A binder to this site on the ICEBs1 excisionase of Bacillales faces a mixed surface: nonpolar side chains on helices and loops lie among charged groups that are costly to bury without a partner. Here the binder was a nanobody. All structures were modelled, and any gain, loss or retention of binding was assessed by computation, not measurement.

Target sequence: MSNTRHFYDAKDVSLILGVSERTAYYRIQEMNKELKSKGYYAEQGKIPKLYFHEKYPFIPKSEEAISK

Starting nanobody: EVQLVESGGGLVQPGGSLRLSCAASGFTKGKAYTAWFRQAPGKEREGVSGIFPEQGSTYYADSVKGRFTISSDNAKNTVYLQMNSLRPEDTAVYYCARYNYSSSSSHGGYVKVYWGKGTLVTVSS

Here is the predicted structure of the unmutated complex.
């Protein structure tokens, strides 16, 4: 249940990066390929928020990180 | 009404300089992470520079480091990108983006991202 709140989908990534939803899906697919290669479960079309921000440190994770 | 307005784009020769502005209005939060992105013809939009206006922390893409400087005027709610030593490969539409996070959501919340319409920078002989 709570895992869906910890994921970005292609629509989220599209808005965050300013790319098309198709490009966002492709970016998620590449990140999930990397996760699977490390032995983690990866759900198609979604990416863990924490992993996304590891790969895109340019984008802050939350306002808590900003105010620190 | 919430608005981000970019300005300062134009035509400039290689080695020249331009200063872009991103003016924010209508936001209930005064300050938020603000970033510049660019998109060249036939390419994907890419991050250029970002700033945490309250803390003053900055980020630069490797391709622009040492040539571009991001800054903010918090009294004017405006973020600037000073672009020096411009190259033809810097030609792109430059967009500013503002990232507003909601703390009312669960962990990680959601982020509302506001994009400007862009300003064209052309670097050509």
């Amino acid at each position: 249940m709570s895992n869906t709140r910890h994921f970005y989908d292609a629509k989220d990534v599209s808005l965050i990066l300013g790319v098309s939803e198709r490009t966002a899906y492709y970016r998620i697919q590449e990140m999930n390929k990397e996760l699977k290669s490390k032995g983690y479960y990866a759900e198609q079309g979604k990416i863990p928020k924490l992993y996304f921000h590891e790969k895109y440190p340019f984008i802050p994770k939350s306002e808590e990180a900003i105010s620190k | 009404e919430v608005q981000l307005v970019e300005s300062g784009g134009g035509l400039v020769q290689p080695g020249g300089s331009l200063r872009l502005s991103c003016a924010a209005s209508g936001f209930t939060k005064g300050k938020a992470y603000t970033a510049w992105f660019r998109q060249a013809p036939g390419k994907e939009r890419e991050g250029v520079s970002g700033i945490f206006p309250e803390q003053g922390s900055t980020y630069y893409a490797d391709s622009v480091k040492g040539r571009f400087t991001i800054s903010s005027d918090n009294a004017k709610n405006t973020v600037y990108l000073q672009m020096n030593s411009l190259r033809p490969e810097d030609t792109a539409v430059y967009y500013c983006a503002r990232y507003n996070y909601s703390s009312s959501s669960s962990h990680g919340g959601y982020v509302k991202v506001y994009w400007g319409k862009g300003t064209l920078v052309t670097v050509s002989s």

Numbering is sequential along each chain, not by an antibody scheme. Target residues are identified as such; all others belong to the binder. Each design was built on the best design so far, and substitutions were discarded unless stated otherwise.

The first design was Ala35Leu/Gly109Ser/Val113Leu. Ala35 had rested against target Phe58, the Gly109 backbone had hydrogen-bonded to target Lys49, and Val113 had met target Leu15. The variant was predicted to engage the target far less strongly than the starting nanobody. No reliable pose emerged, possibly because larger side chains crowded the interface.

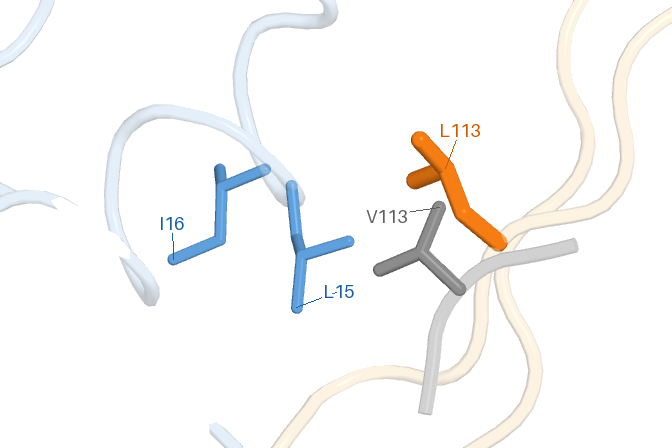
Val113Leu beside target Leu15 and Ile16, with the old side chain gray, the new one orange and target residues blue. Here and below, any dashes link polar atoms that lie close in one sampled model; the text counts only contacts that most of the models share.

In Gln55His/Tyr59Phe/Ser106Trp, Tyr59 had lain against target Phe58, while Gln55 had grazed target Ser67 and Lys68, and Ser106 target Arg5. The variant looked like a worse binder in the prediction. Its placement was uncertain, leaving the cause unresolved.

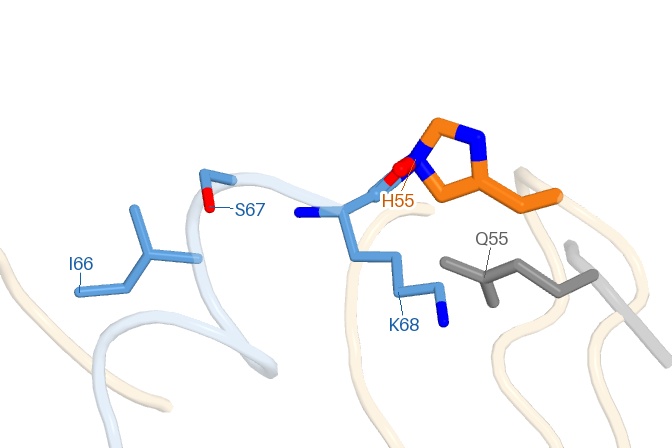
Gln55His near target Ile66, Ser67 and Lys68.

Glu54Arg/Asn100Asp/Gly109Tyr replaced two residues without stable contacts and the glycine bonded to target Lys49. The change was predicted to help and was carried forward. Tyr109 hydrogen-bonded to target Tyr8 and packed against target Lys49 and Ser62; Arg54 only brushed target Lys68, and Asp100 stayed free. The added aromatic surface was a plausible, though not isolated, cause.

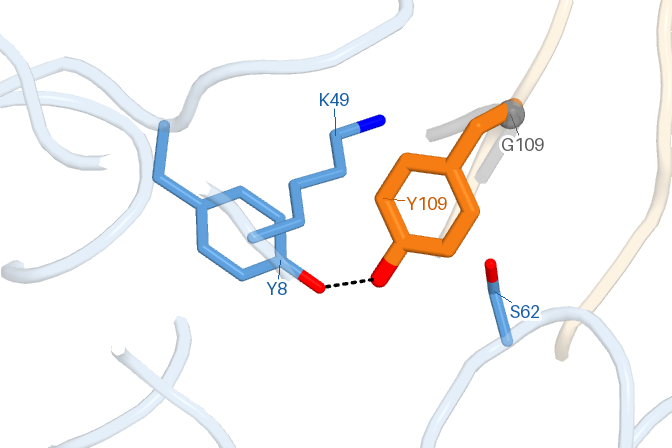
Gly109Tyr with target Tyr8, Lys49 and Ser62.

Tyr101Pro/Tyr109Ala/Val111Glu removed that tyrosine, a valine skimming target Leu15, and Tyr101, which had bonded to the target Pro60 backbone and covered target Pro60, Ser62, Ala65 and Ile66. The variant was predicted to engage about as strongly as the best design so far. Pro101 kept the last three contacts, while Ala109 and Glu111 made only glancing ones. New interactions, including a His107 backbone bond to target Lys49, may have compensated.

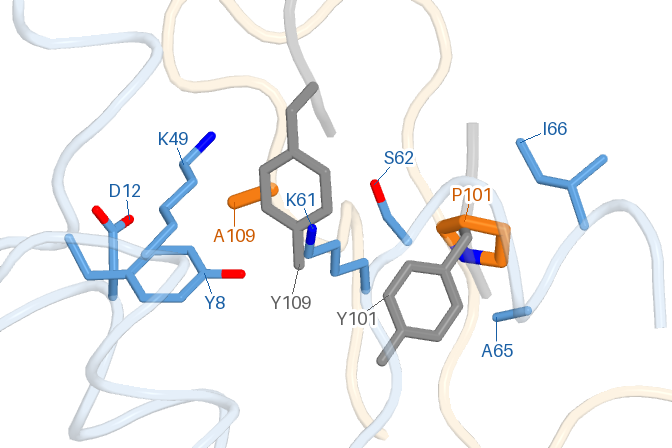
Tyr101Pro and Tyr109Ala near target Tyr8, Lys49, Ser62 and Ile66.

Ala35Leu/Tyr101His/Ser103Gly altered the alanine on target Phe58, the tyrosine on target Pro60 and a serine grazing target Ile66. The modelled variant looked like a worse binder. The pose shifted: Leu35 reached target Ile59 as well, but His101 retained only target Ile66, Gly103 lost contact, and Arg45 left target Gly18. These losses probably outweighed the gains.

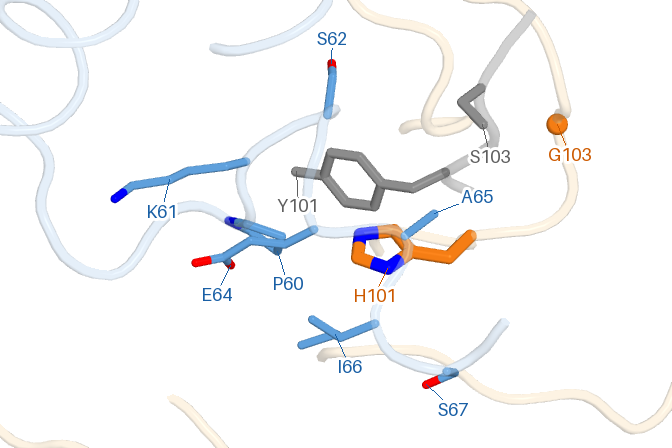
Tyr101His and Ser103Gly along target Pro60 to Ser67.

In Gln55Ser/His107Gly/Tyr110Ile, only His107 had touched the target, lightly, at target Arg5. The change was computed to help and was retained. Ser55 formed a backbone-to-backbone hydrogen bond with target Lys68, Gly107 still grazed target Arg5, and Ile110 had no stable partner in this model. Smaller side chains may have let the loops settle closer.

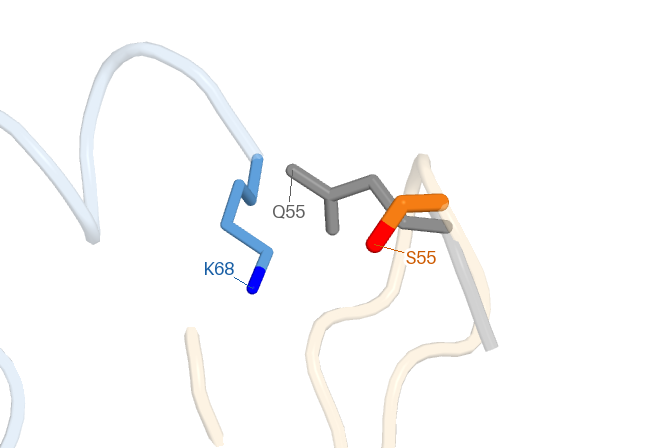
Gln55Ser beside target Lys68.

Ala35Val/Val113Leu enlarged residues that had contacted target Phe58 and target Leu15 and Ile16, respectively. Predicted engagement was far weaker than for the best design so far, and no dependable pose was found. Leu113 had now appeared in two such designs, suggesting a poor fit there, although position 35 had changed in both.

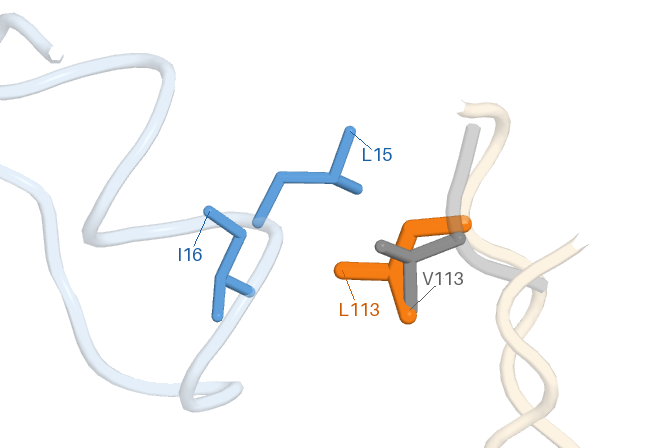
Val113Leu near target Leu15 and Ile16, overlaid on the earlier design's pose.

Ser57Lys/Lys112Ala replaced a serine skimming target Lys68 and a lysine with no lasting contact. The variant looked like a better binder in the prediction and became the best design so far. Neither new residue held the target, but Ser55 bonded to target Glu63, Phe52 reached target Ser62, and Ser104 met target Glu64. The benefit was therefore probably indirect.

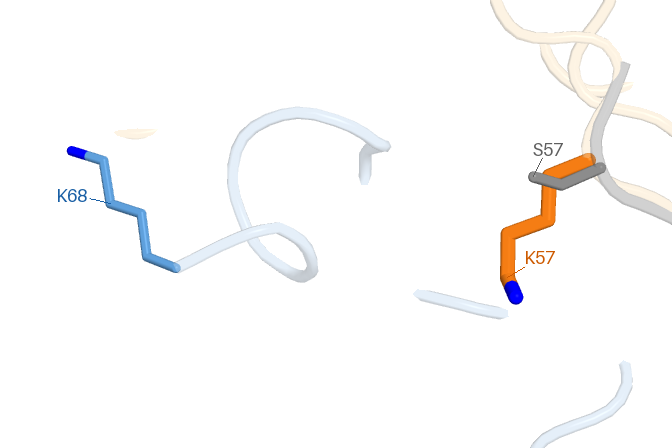
Ser57Lys near target Lys68.

In Tyr33Arg/Arg54Leu, Tyr33 had bonded to the target Phe58 backbone and lain against target Pro60; Arg54 had been free. The change was predicted to hurt severely. Arg33 kept the proline contact without the hydrogen bond, Leu54 remained free, and Phe52 lost target Ile66. A flexible cation probably suited this nonpolar loop poorly, although losing Arg54 may also have mattered.

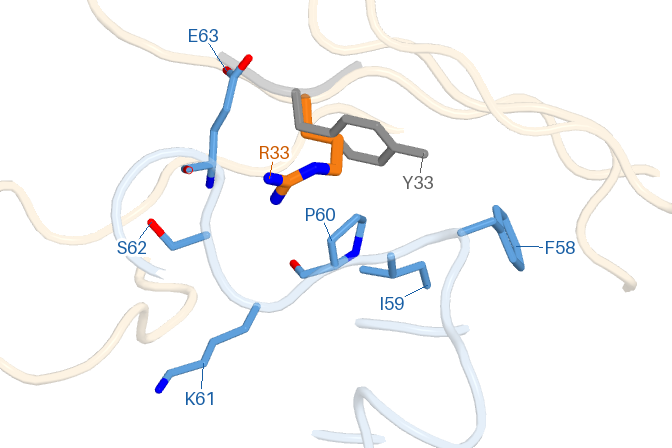
Tyr33Arg along target Phe58 to Glu63.

Arg54Gly/Asp100Ser/Ile110Thr changed two non-contacting residues and Ile110, which by now packed against target Tyr8, Ile16 and His53 and bonded to that tyrosine through its backbone. The variant was computed to engage far less strongly. The pose moved, none of the new residues held the target, and Phe37 lost target Ile59. Threonine was plausibly too polar for this patch, though it was not tested alone.

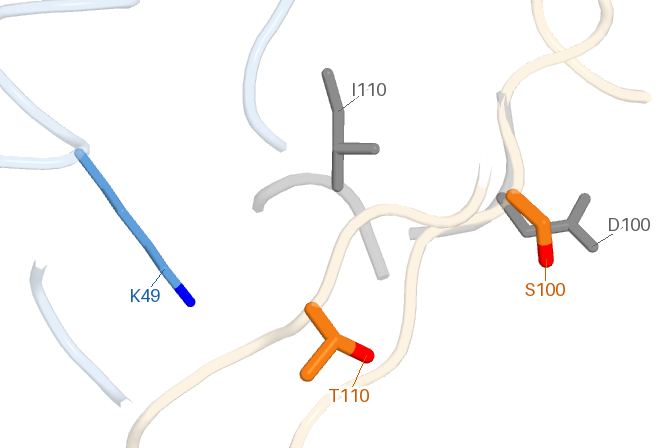
Ile110Thr and Asp100Ser with target Lys49, the earlier binder overlaid on the new pose.

Ala32Gly/Val111Ile involved residues without persistent target contacts. The modelled variant looked like neither a better nor a worse binder. Both replacements likewise stayed clear of the target.

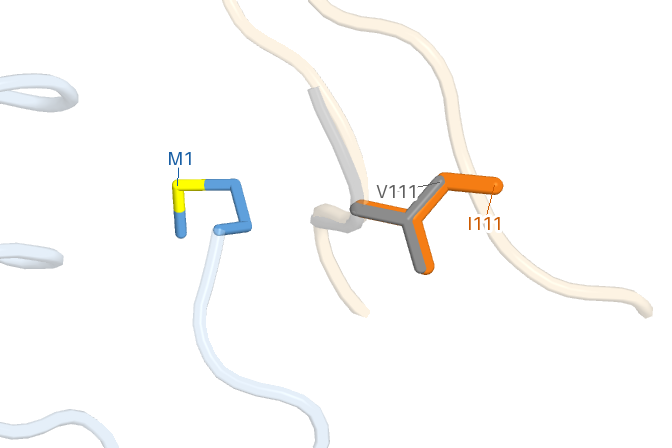
Val111Ile with target Met1.

Lys31Ala/Thr34Val/Val111Ile also changed only non-contacting residues. The change was predicted to make little difference. The replacements found no partners, and Glu44 lost its bond and packing to target Thr23, which suggested that this contact was dispensable.

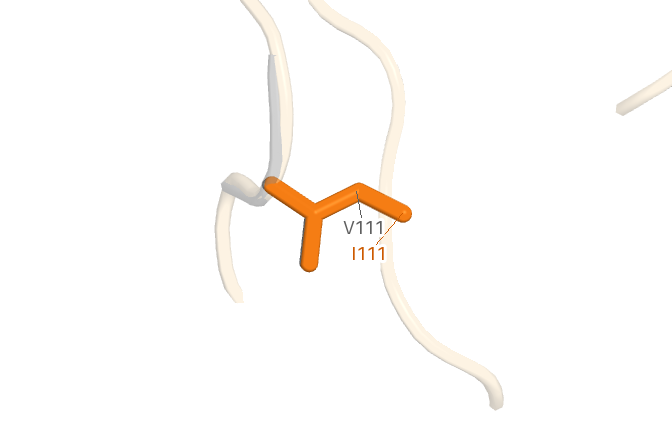
Val111Ile, with no target residue close enough to show.

Phe52Glu/Tyr99Phe/Tyr101Ile altered three aromatic residues. Phe52 had covered target Pro60, Ser62, Glu63 and Ile66; Tyr99 had met target Ile16 and Ile59 and bonded to the former's backbone; Tyr101 had bonded to target Pro60 and lain along target Lys61 and Ser62. Predicted engagement fell far below that of the best design so far, without a credible pose. Removing both hydroxyls and placing an acid near target Glu63 could each have contributed.

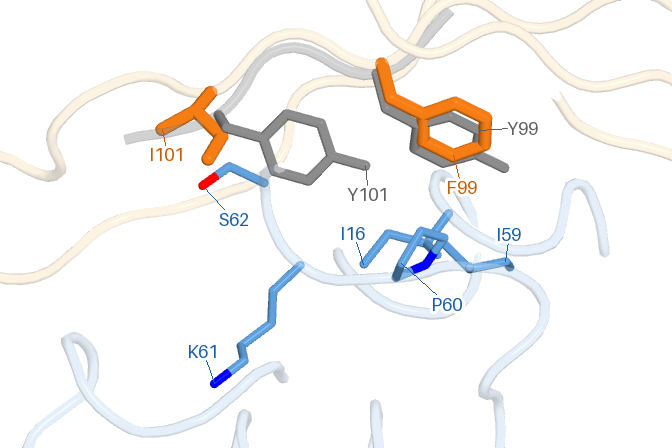
Tyr101Ile and Tyr99Phe near target Ile16, Ile59 and Pro60, overlaid on the earlier design's pose.

Ala32Gly/Thr34Val/Val111Ile recombined substitutions at positions lacking target partners. The variant looked neither better nor worse in the prediction. The new residues made no stable contacts, and Glu44 again released target Thr23 without evident cost.

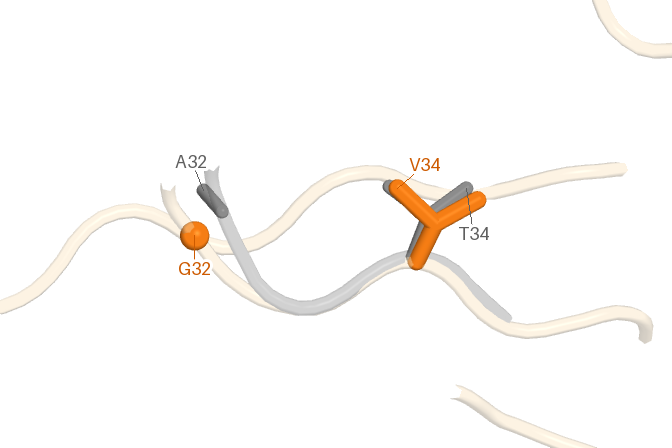
Ala32Gly and Thr34Val, with no target residue close enough to show.

Tyr101Ile/Gly107Glu/Val113Ala replaced the tyrosine bonded to target Pro60, a glycine brushing target Lys61 and Ala65, and the valine on target Leu15 and Ile16. The change was computed to hurt. Glu107 formed a salt bridge with target Arg5 and Ala113 kept both contacts, but Ile101 touched only target Ser62, and Arg45 lost packing against target Gly18. The new ion pair apparently could not offset the losses.

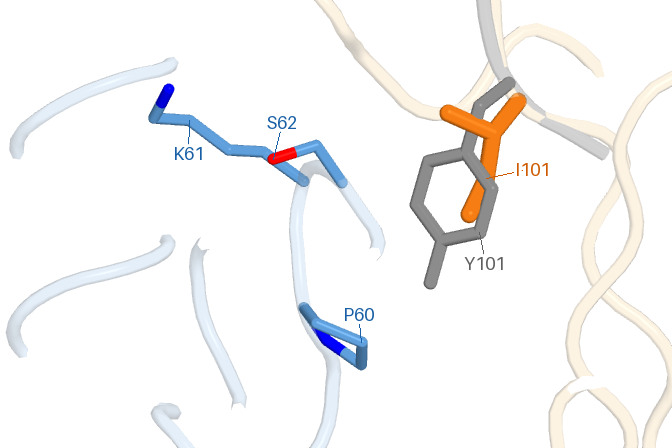
Tyr101Ile beside target Pro60, Lys61 and Ser62.

Tyr101Asp/Ser102Asn changed the same tyrosine and a serine grazing target Ser62. The variant was predicted to engage far less strongly than the best design so far. It could not be placed reliably, perhaps because a short carboxylate offered little packing surface and was costly to bury.

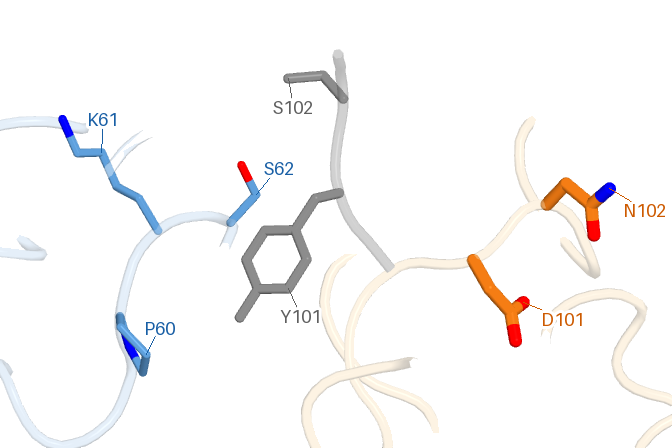
Tyr101Asp and Ser102Asn near target Pro60, Lys61 and Ser62, overlaid on the earlier design's pose.

Ala35Phe/Phe52Lys replaced the alanine on target Phe58 and the ring spanning target Pro60, Ser62, Glu63 and Ile66. The modelled variant looked like a far worse binder. Phe35 spread across target Phe58, Ile59 and Pro60, Lys52 kept only target Pro60 and Ile66, and Tyr33 lost its bond to target Phe58. Crowding at 35 or charge at 52 may have been responsible, and a Glu44 salt bridge to target Arg27 did not compensate.

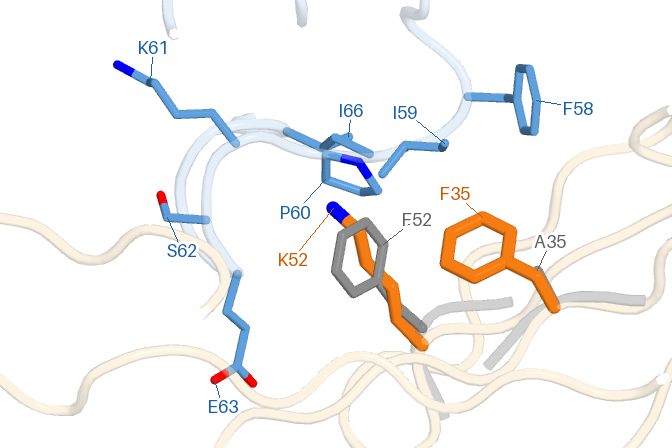
Phe52Lys and Ala35Phe along target Phe58 to Glu63, with target Ile66.

Gly30Ser/Val111Ile altered two residues that had not held the target. The change was predicted to have essentially no effect, consistent with neither replacement finding a partner.

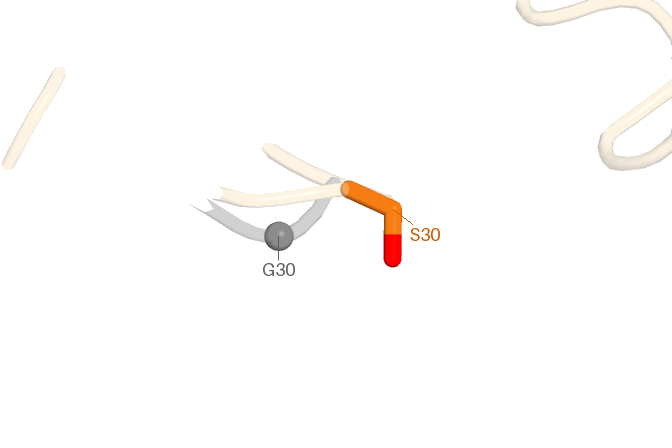
Gly30Ser, with no target residue close enough to show.

Ala32Gly/Thr34Val/Ile110Val combined two non-contacting positions with the isoleucine on target Tyr8, Ile16 and His53. The variant was computed to engage about as strongly as the best design so far. Val110 kept the backbone bond to target Tyr8 but packed only against target Ile16, while Glu44 paired with target Arg27. A smaller side chain thus seemed acceptable here when it remained nonpolar.

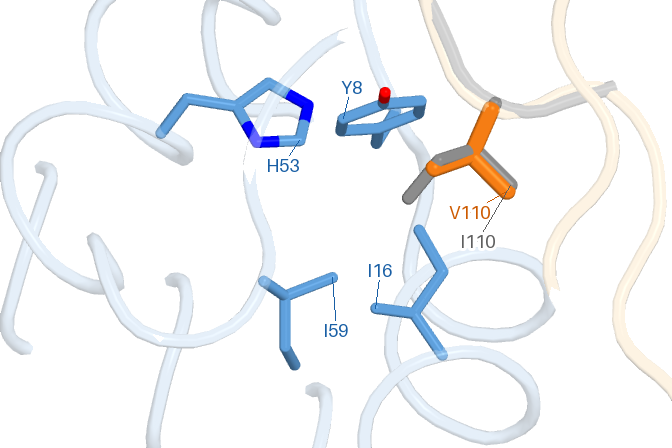
Ile110Val with target Tyr8, Ile16, His53 and Ile59.

The best design overall carried Glu54Arg/Gln55Ser/Ser57Lys/Asn100Asp/His107Gly/Gly109Tyr/Tyr110Ile/Lys112Ala. It had a confidently modelled interface and was predicted to bind far better than the starting nanobody.

Final sequence: EVQLVESGGGLVQPGGSLRLSCAASGFTKGKAYTAWFRQAPGKEREGVSGIFPRSGKTYYADSVKGRFTISSDNAKNTVYLQMNSLRPEDTAVYYCARYDYSSSSSGGYIVAVYWGKGTLVTVSS

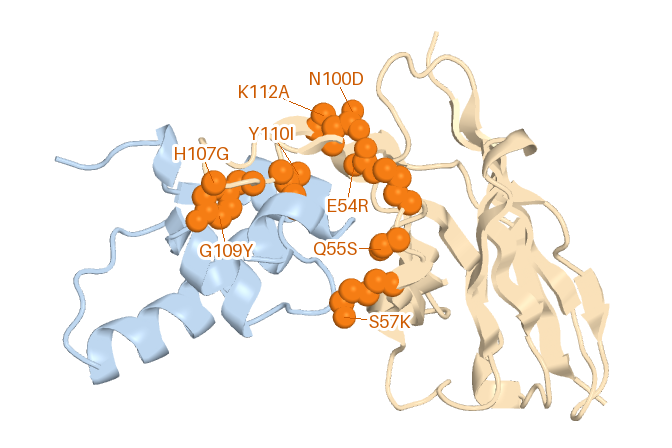
The final complex, with the target pale blue, the binder pale orange and side chains differing from the start as orange spheres.

The predictions favored aromatic cover of the target's Phe58 to Pro60 loop by Tyr33, Phe37, Phe52 and Tyr59, with a small alanine at 35. Tyr33, Tyr99 and Tyr101 paired packing with hydrogen bonds to the target backbone, although one design tolerated proline at 101. Around target Leu15 to Gly18, the models favored valine at 113, isoleucine or valine at 110, and the framework contacts of Arg45 and Trp115. Ser55 bonded to target Glu63, and Tyr109 added packing near target Lys49 but was not indispensable. Positions 30 to 32, 34 and 111 accepted the substitutions tried.

Because substitutions came in groups, the cautions remain inferences: the predictions disfavored charge at 33, 52 or 101, anything larger than alanine at 35, leucine at 113 and threonine at 110. Peripheral salt bridges did not make up for disturbed central packing.